# Fitting a nanobody to a bacterial nucleotidyl transferase domain

The surface this nanobody covers is a helix, bearing both acidic and aromatic side chains, and a neighbouring β-strand. It belongs to a bacterial polymerase nucleotidyl transferase domain-containing protein. All structures and binding effects here are model predictions, so experiments might show something different.

Target: MQASDRQIVSEFRDRLKNIASILDLRIFGSRAEGNAREESDLDVFIKLSDLDRPLREKIHDLAWEVGFEYDRVISTFVVTEAQLQTEAVGASPLLTKVFEEGIVVT

Starting nanobody: EVQLVESGGGVVQPGRSLRLSCAASGFTISGAPMHWVRQAPGKGLEWIGNILYSGSTNYNPSLKSLVTISRDDSTNTLYLQMNSLRAEDTAIYYCAKEDPGNGHYGYVGSLDYWGKGTLVTVSS

Predicted complex (target, then binder):
């Protein structure tokens, strides 16, 4: 993971804190694995306590605005604790990769 | 079915203003981020700006003082206001709908749906 990736995601997380209760936030995918090309997306996993449609839209707008500021695409994968407790979501190969390989952003 | 139909193009004199419209159907205009993009003859696509879920707008820095994007939920229409038009503003102008993705919430989408465009020619 490049230092600029952590800076960008930290800015995003700091702004996200103002609108949501963050339980976990990680960079994953090619950026976390160290094989990203310059044009590759910043893949961000976000676990929240609550999520509804208005909040999803706010998160999209925020990711877009922060990404625009840094000339990067921020792709988000957002779940709640309740969703992770379901067998279908909790067993997802994507989530396994996030928890095994993702880089926590504190 | 999502459809976007641009209108309002034509021949206009330099220094004039022009408002383009994009009539949307198959979705509510405020329910997706919307973008304006143009392509001048022999050039690549140039992003003009967008309007996000909140109504917040962002613009290509090179065009920021010349353009304004708005939407009207009651008519389901996106607008592009262009001021002080110049010959280099001659282009086909497209509106496009962002698809924010189909995964677990919050993927930033791509511009999946485009209109056919409306031609603006700035000429004396």
């Amino acid at each position: 993971m490049q230092a600029s990736d952590r800076q960008i995601v930290s800015e995003f997380r700091d702004r996200l804190k103002n609108i949501a209760s963050i339980l976990d936030l990680r960079i994953f995918g090619s950026r976390a694995e160290g094989n990203a090309r310059e044009e590759s997306d910043l893949d961000v996993f976000i676990k929240l306590s609550d999520l509804d449609r208005p909040l999803r839209e706010k998160i999209h707008d925020l990711a877009w605005e922060v990404g625009f500021e840094y000339d990067r695409v921020i792709s988000t994968f957002v779940v709640t604790e309740a969703q992770l407790q379901t067998e279908a979501v909790g067993a997802s190969p994507l989530l396994t990769k996030v928890f095994e390989e993702g880089i926590v952003v504190t | 079915e999502v459809q976007l139909v641009e209108s309002g193009g034509g021949v206009v004199q330099p220094g004039r203003s022009l408002r383009l419209s994009c009539a949307a159907s198959g979705f509510t205009i405020s329910g997706a981020p919307m973008h304006w993009v143009r392509q001048a003859p022999g050039k690549g696509l140039e992003w003009i700006g967008n309007i996000l879920y909140s109504g917040s707008t962002n613009y290509n820095p090179s065009l920021k003082s010349l353009v304004t994007i708005s939407r009207d939920d009651s008519t389901n229409t996106l607008y592009l206001q262009m001021n002080s038009l110049r010959a280099e503003d001659t282009a086909i102008y497209y509106c496009a709908k962002e698809d924010p993705g189909n995964g677990h919430y919050g993927y930033v989408g791509s511009l999946d749906y485009w209109g056919k465009g409306t031609l603006v020619t700035v000429s004396s």

Residues are numbered sequentially, not by an antibody scheme. Initially, the binder's CDR2 loop lies along the target helix from Glu57 to Phe68, while CDR3 reaches the strand around target Thr76. Each design is made from the best one so far, called the parent.

## 1. N50E and S54D

Do N50E and S54D give better affinity than the parent has?

No, predicted affinity is far poorer. In the parent's CDR2, Asn50 rests against target Trp64 and Ser54 hydrogen-bonds to target Asp61. The variant cannot be placed reliably. Adding carboxylates beside an acidic helix plausibly causes repulsion, though neither substitution can be blamed alone.

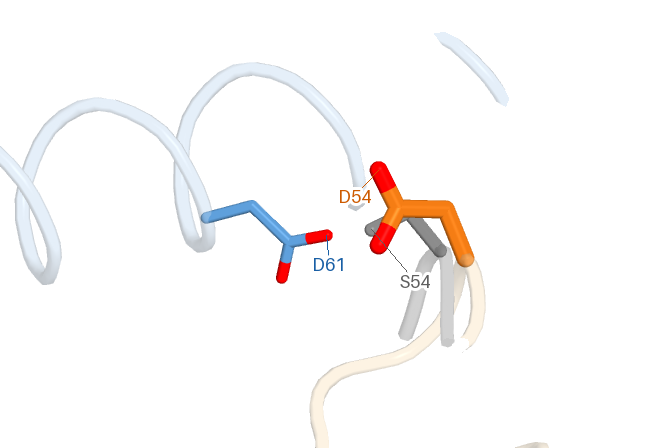
S54D near target Asp61, overlaid on the parent's pose, with the old side chain gray, the new one orange and the target blue. In every panel, a dashed line is a polar contact in that particular model; the text counts only contacts that most of the models share.

## 2. N58Y

Would the N58Y variant outcompete the parent for the target?

Yes, the prediction is that it would. Asn58 in CDR2 contacts target Trp64 and Phe68. Tyrosine keeps both and adds packing and a hydrogen bond with target Glu65, which loses its bond to binder Ser56. The larger ring probably covers the helix more fully. N58Y is carried forward.

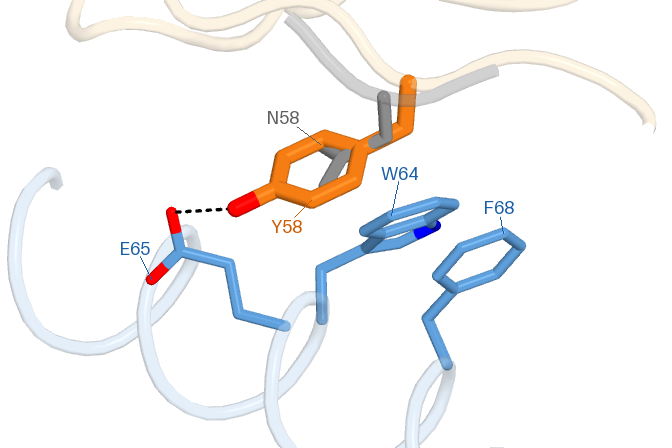
N58Y with target Trp64, Glu65 and Phe68.

## 3. L52H and Y53R

What do L52H and Y53R mean for binding?

Predicted binding is greatly reduced. In CDR2, Leu52 sits among target Asp61, Trp64 and Glu65, while Tyr53 lies against target Glu57, His60 and Asp61. No dependable arrangement emerges for the variant. Arginine might seem suited to these acids, but the pair may sacrifice a fit that charge cannot replace.

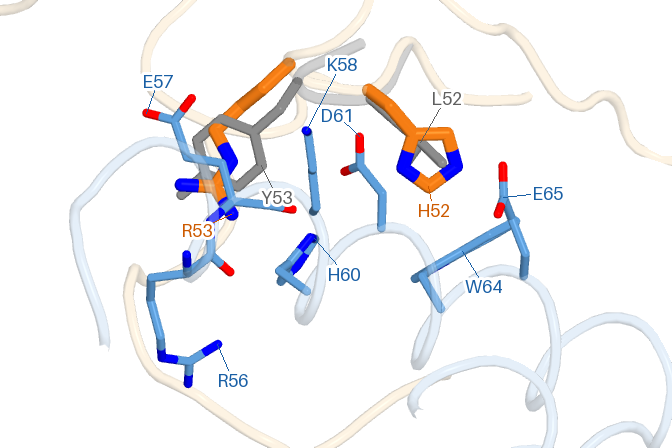
L52H and Y53R overlaid on the parent's pose, near target Glu57, His60, Asp61 and Trp64.

## 4. Y53F

Is Y53F likely to strengthen binding?

No, it is predicted to be neutral. Phenylalanine keeps the packing against target Glu57, His60 and Asp61, and its backbone still bonds to Asp61. The tyrosine hydroxyl therefore seems dispensable. With nothing gained, the parent keeps Tyr53.

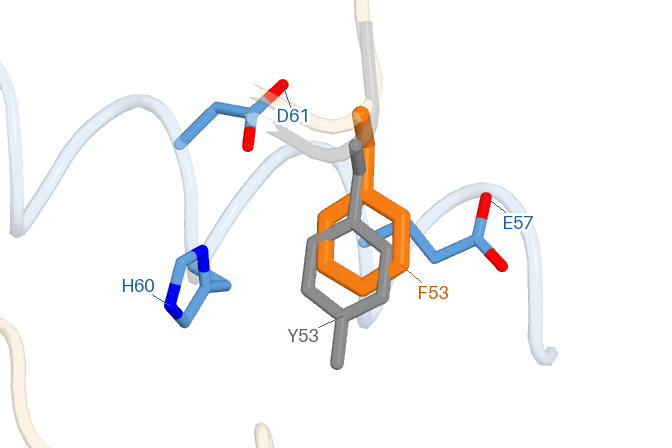
Y53F with target Glu57, His60 and Asp61.

## 5. N50F and V108M

Do N50F and V108M improve on the parent's affinity?

No, computed affinity is much poorer. Binder Asn50 contacts target Trp64, and Val108 in CDR3 grazes the target strand from Val73 to Thr76. With both enlarged, the binder's placement becomes uncertain. Crowding is a reasonable guess, but it could arise at either site.

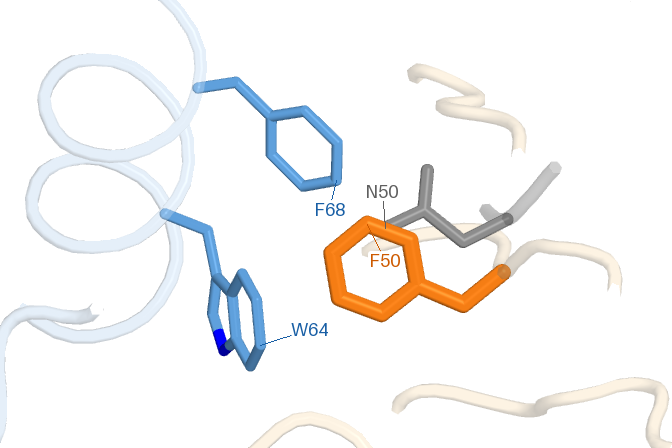
N50F with target Trp64 and Phe68.

## 6. L52N

Would the L52N variant beat the parent to the target?

No, it is expected to lose. Leucine contacts target Asp61, Trp64 and Glu65, whereas asparagine contacts His60 and Trp64. Binder Tyr58 also loses its hydrogen bond to target Glu65. New contacts, from the binder's Gly31 backbone to target Arg53 and from binder Tyr107 to target Trp64, apparently fail to make up for leucine's nonpolar fit.

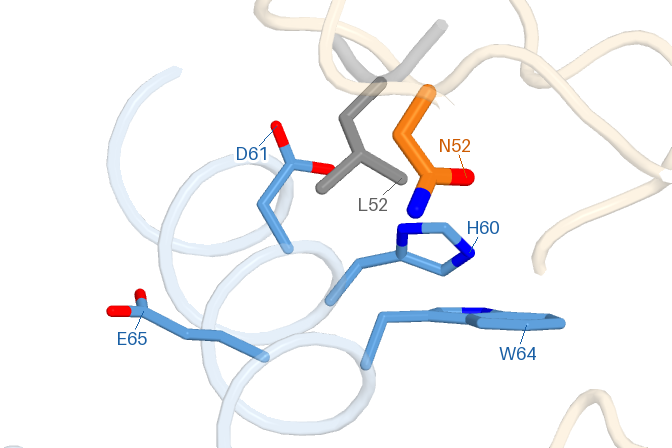
L52N with target His60, Asp61, Trp64 and Glu65.

## 7. G103E

How does G103E affect binding?

Modelled binding is enhanced. Gly103 in CDR3 shares a backbone hydrogen bond with target Val78, while glutamate only brushes target Leu51, Arg56, Val78 and Gln83. The gains lie nearby: binder His104 bonds to the target Val78 backbone, binder Tyr105 bonds to target Asp43, and binder Gly106 pairs backbones with target Thr76. Replacing a flexible glycine may settle the loop along the strand. G103E is carried forward.

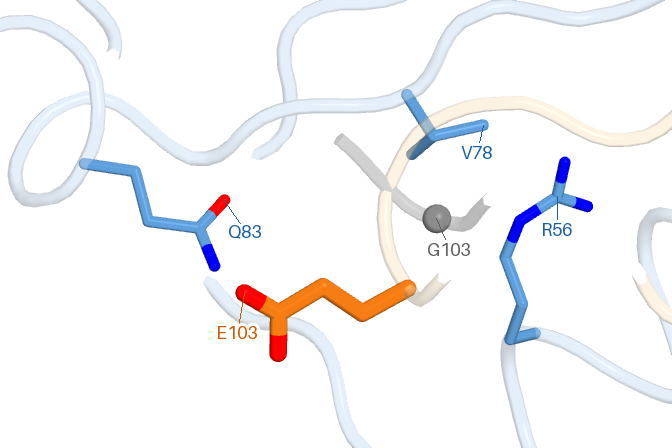
G103E with target Arg56, Val78 and Gln83.

## 8. L52F

Is L52F likely to tighten binding?

No, it is predicted to weaken it severely. Leucine's contacts with target Asp61, Trp64 and Glu65 give way to a complex too uncertain to interpret. Since phenylalanine is also nonpolar, the site seems to select for size and shape as well as hydrophobicity.

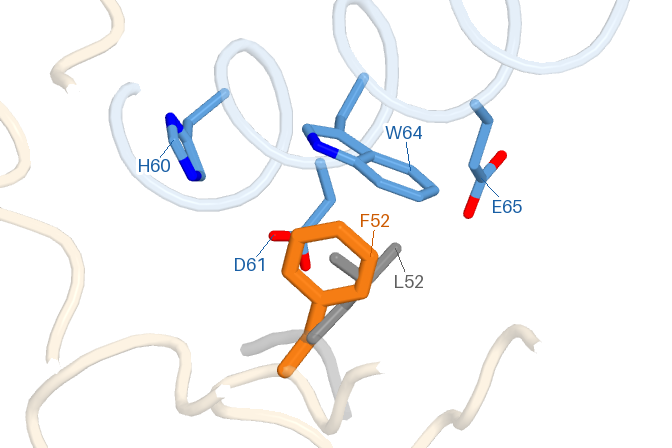
L52F with target His60, Asp61, Trp64 and Glu65.

## 9. H104W

Does H104W give better affinity than the parent has?

No, predicted affinity is about equal. Either CDR3 residue lies against target Phe77 and Val79 and pairs backbones with Val78. Tryptophan trades target Gln83 for Val89 and gives up histidine's side-chain bond to Val78. These changes may cancel out, and His104 stays.

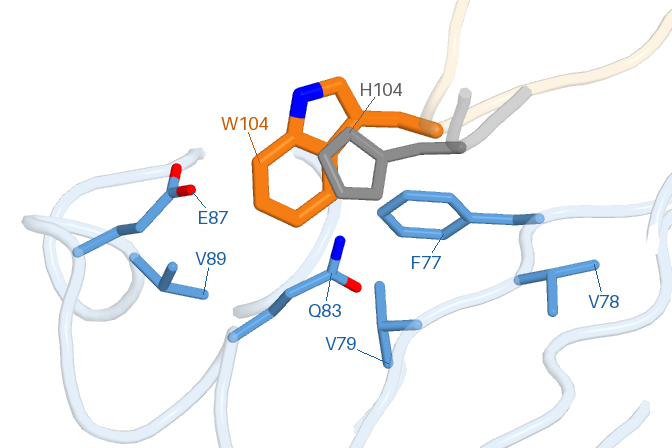
H104W with target Phe77, Val78, Val79, Gln83 and Val89.

## 10. L52W and G106N

Would a variant with L52W and G106N outcompete the parent?

No, it is predicted to lose badly, and it has no trustworthy docked position. In the parent, Leu52 fits against the target helix and Gly106 pairs backbones with target Thr76. Tryptophan plausibly repeats the difficulty seen with L52F, but the effect of G106N cannot be separated.

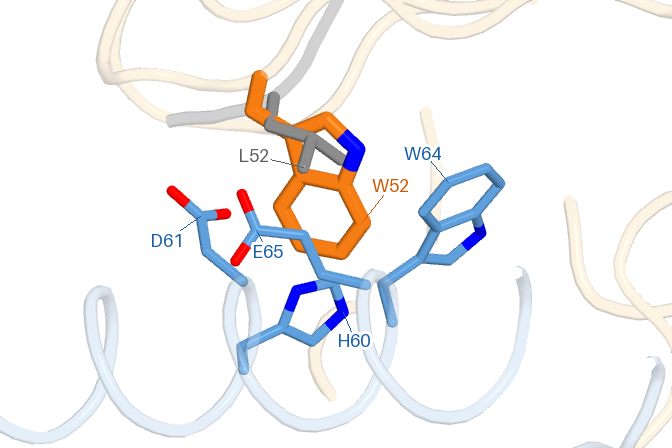
L52W overlaid on the parent's pose, with target His60, Asp61, Trp64 and Glu65.

## 11. Y53M

What is the consequence of Y53M for binding?

Computed binding falls sharply. In this parent, Tyr53 covers target Glu57, His60 and Asp61 and also hydrogen-bonds to target Arg53. The methionine variant cannot be positioned with confidence. Because phenylalanine is tolerated, the flat ring is probably the important loss.

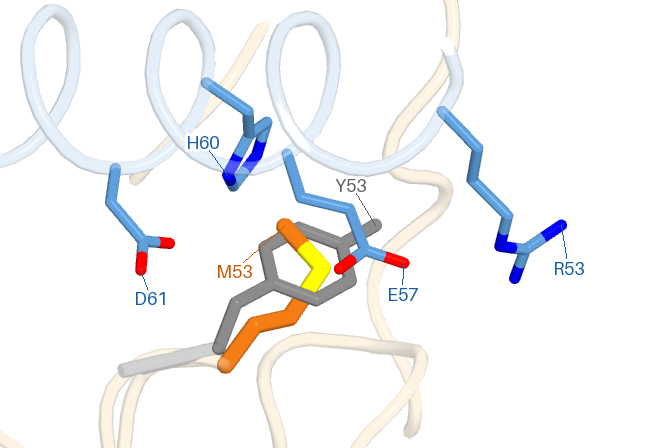
Y53M with target Arg53, Glu57, His60 and Asp61.

## 12. Y105S

Is Y105S likely to strengthen binding?

No, the modelled effect is neutral. Tyr105 in CDR3 bonds to target Asp43 and leans on Phe77, while serine only skims target Arg56, Thr76 and Phe77. Binder Val108 also loses its packing with target Ile74. The contacts do not explain why these losses cost so little. The parent stands.

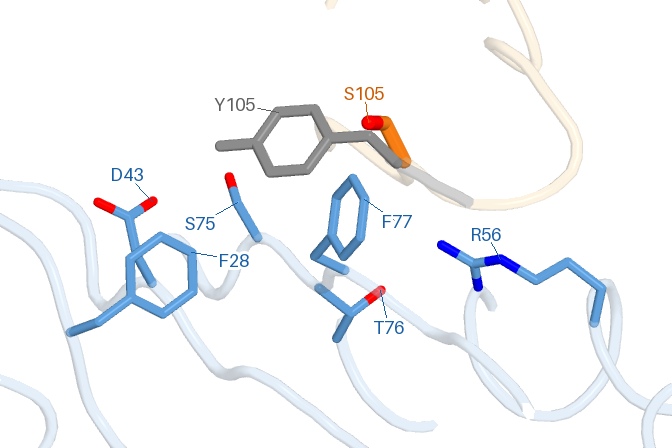
Y105S with target Asp43, Arg56, Thr76 and Phe77.

## 13. Y105R

Does Y105R raise affinity above the parent's?

No, expected affinity is about the same. Arginine gives up tyrosine's contacts with target Asp43 and Phe77, forms no salt bridge, and makes only glancing contact with target Thr76. This side chain appears to contribute little, and tyrosine is retained.

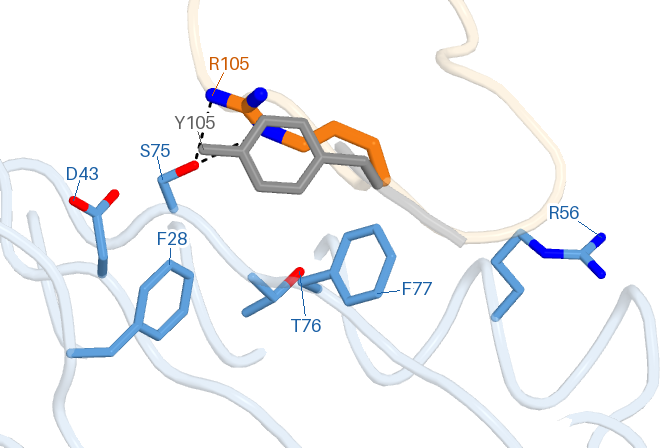
Y105R with target Asp43, Thr76 and Phe77.

## 14. Y107S and V108P

Would a variant with Y107S and V108P outcompete the parent?

Yes, it is predicted to win. In CDR3, Tyr107 only grazes target His60 and Ser75, whereas serine hydrogen-bonds to Ser75. Proline keeps Val108's contacts with target Ala63 and Trp64 and exchanges Ile74 for His60. Binder Tyr105 also gains packing and a hydrogen bond with target Ser75. A small polar residue beside a rigid one may seat the loop better, though neither earns the credit alone. Both are carried forward.

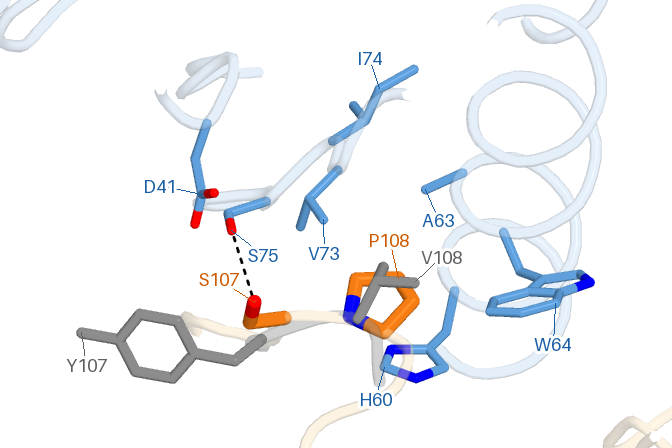
Y107S and V108P with target His60, Ala63, Trp64, Ile74 and Ser75.

## 15. Y105M

What does Y105M do to binding?

Predicted binding is essentially unaltered. Tyrosine now contacts target Ser75, Thr76 and Phe77. Methionine keeps Phe77 and reaches target Leu94, but the hydrogen bond to Ser75 goes, as does binder His104's packing with target Val79. The position again looks permissive, and the parent is kept.

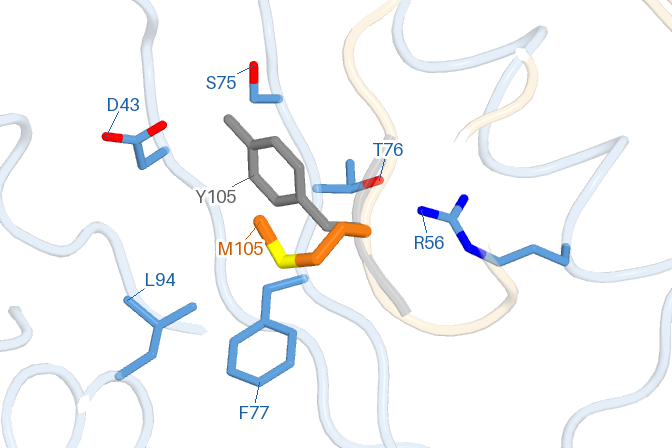
Y105M with target Ser75, Thr76, Phe77 and Leu94.

## 16. Y53E and G106Q

Are Y53E and G106Q likely to strengthen binding?

No, they are predicted to weaken it greatly. The parent's Tyr53 lies against target Glu57, His60 and Asp61, and its Gly106 bonds to target Thr76. The variant yields no reliable complex. Glutamate swaps a ring for negative charge beside acids, and glutamine may crowd the strand, so either could be responsible.

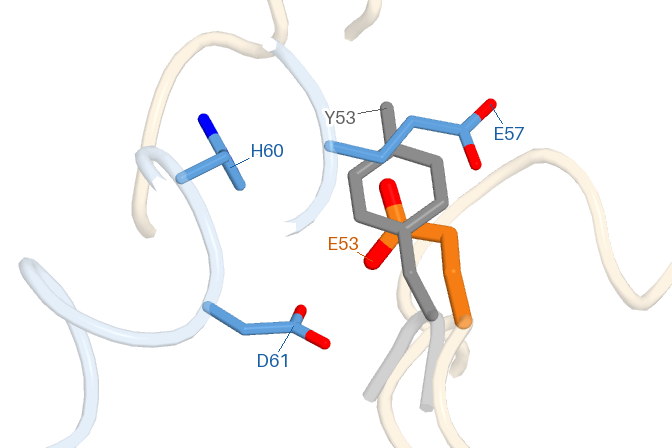
Y53E overlaid on the parent's pose, with target Glu57, His60 and Asp61.

## 17. G31D

Does G31D give better affinity than the parent has?

No, computed affinity is about equal. Gly31 in CDR1 scarcely reaches target Arg53. Aspartate forms a salt bridge with that arginine but also approaches target Glu57, so repulsion may offset the attraction. Gly31 stays.

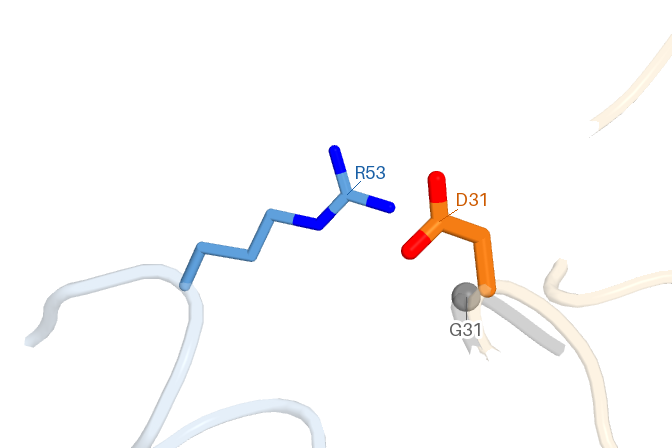
G31D with target Arg53.

## 18. E98D and L111F

Would a variant with E98D and L111F outcompete the parent?

No, it is expected to lose by a wide margin. In CDR3, Glu98 hydrogen-bonds to target His60, which the shorter aspartate hardly reaches. Binder position 111 makes no consistent target contact before or after. The binder shifts: its Pro33 and Tyr105 gain contact with target His60 and Trp64 respectively, while its His104 loses backbone bonds to target Arg56 and Val78 and packing with Phe77. Lost reach, a loop reshaped by phenylalanine, or both could be the cause.

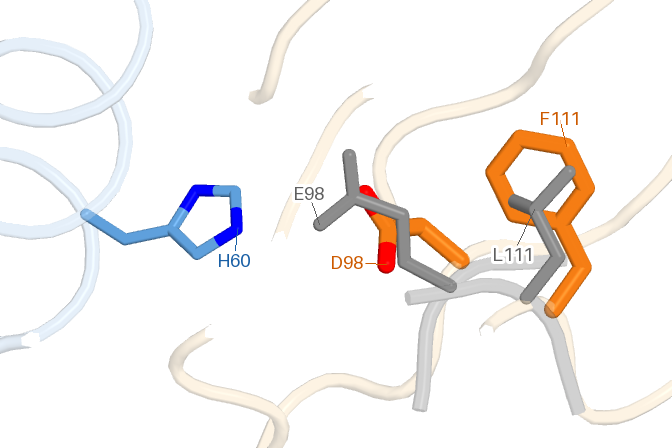
E98D and L111F with target His60.

## 19. Y58M

How does Y58M affect binding?

Predicted binding is reduced. Methionine still lies against target Trp64, Glu65 and Phe68 but lacks the hydrogen bond to Glu65. Binder Asn50, Leu52 and His104 also lose contacts with target Trp64, Glu65 and Arg56 respectively. Tyrosine's combination of ring and hydroxyl seems to matter, and it is retained.

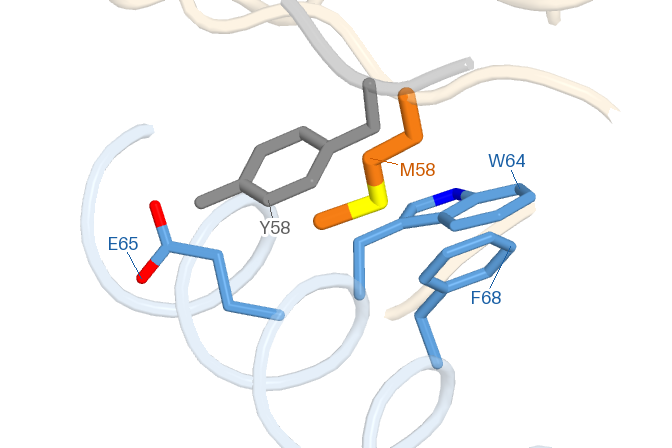
Y58M with target Trp64, Glu65 and Phe68.

## What this target wants from a binder

The best design is design 14, carrying N58Y, G103E, Y107S and V108P. It is predicted to bind far better than the starting nanobody, with a confidently modelled interface.

Final nanobody: EVQLVESGGGVVQPGRSLRLSCAASGFTISGAPMHWVRQAPGKGLEWIGNILYSGSTYYNPSLKSLVTISRDDSTNTLYLQMNSLRAEDTAIYYCAKEDPGNEHYGSPGSLDYWGKGTLVTVSS

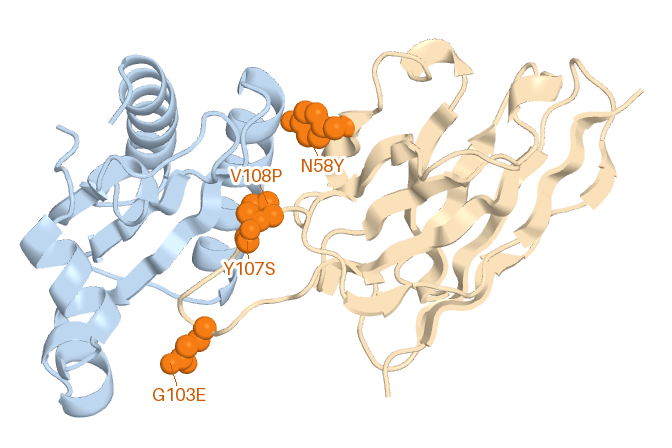
The final complex, with the target pale blue, the binder pale orange and side chains that differ from the start as orange spheres.

Along the target helix, the predictions favor leucine at binder position 52 beside target Trp64, an aromatic ring at binder position 53, and tyrosine at binder position 58 to cover target Trp64 and Phe68 while bonding to Glu65. They also support keeping binder Asn50, Ser54 and Glu98, although these are changed only in pairs.

Along the strand, they favor a CDR3 that pairs backbones with target Thr76 and Val78 through binder Gly106 and His104, helped by Glu103 and by Ser107 and Pro108 together. Binder position 104 also accepts tryptophan, and position 105 tolerates quite different side chains.

The predictions argue against large rings or asparagine at binder position 52, and against losing the ring at 53 or 58. More tentatively, the paired substitutions warn against adding acids opposite the acidic helix or putting a side chain on binder Gly106.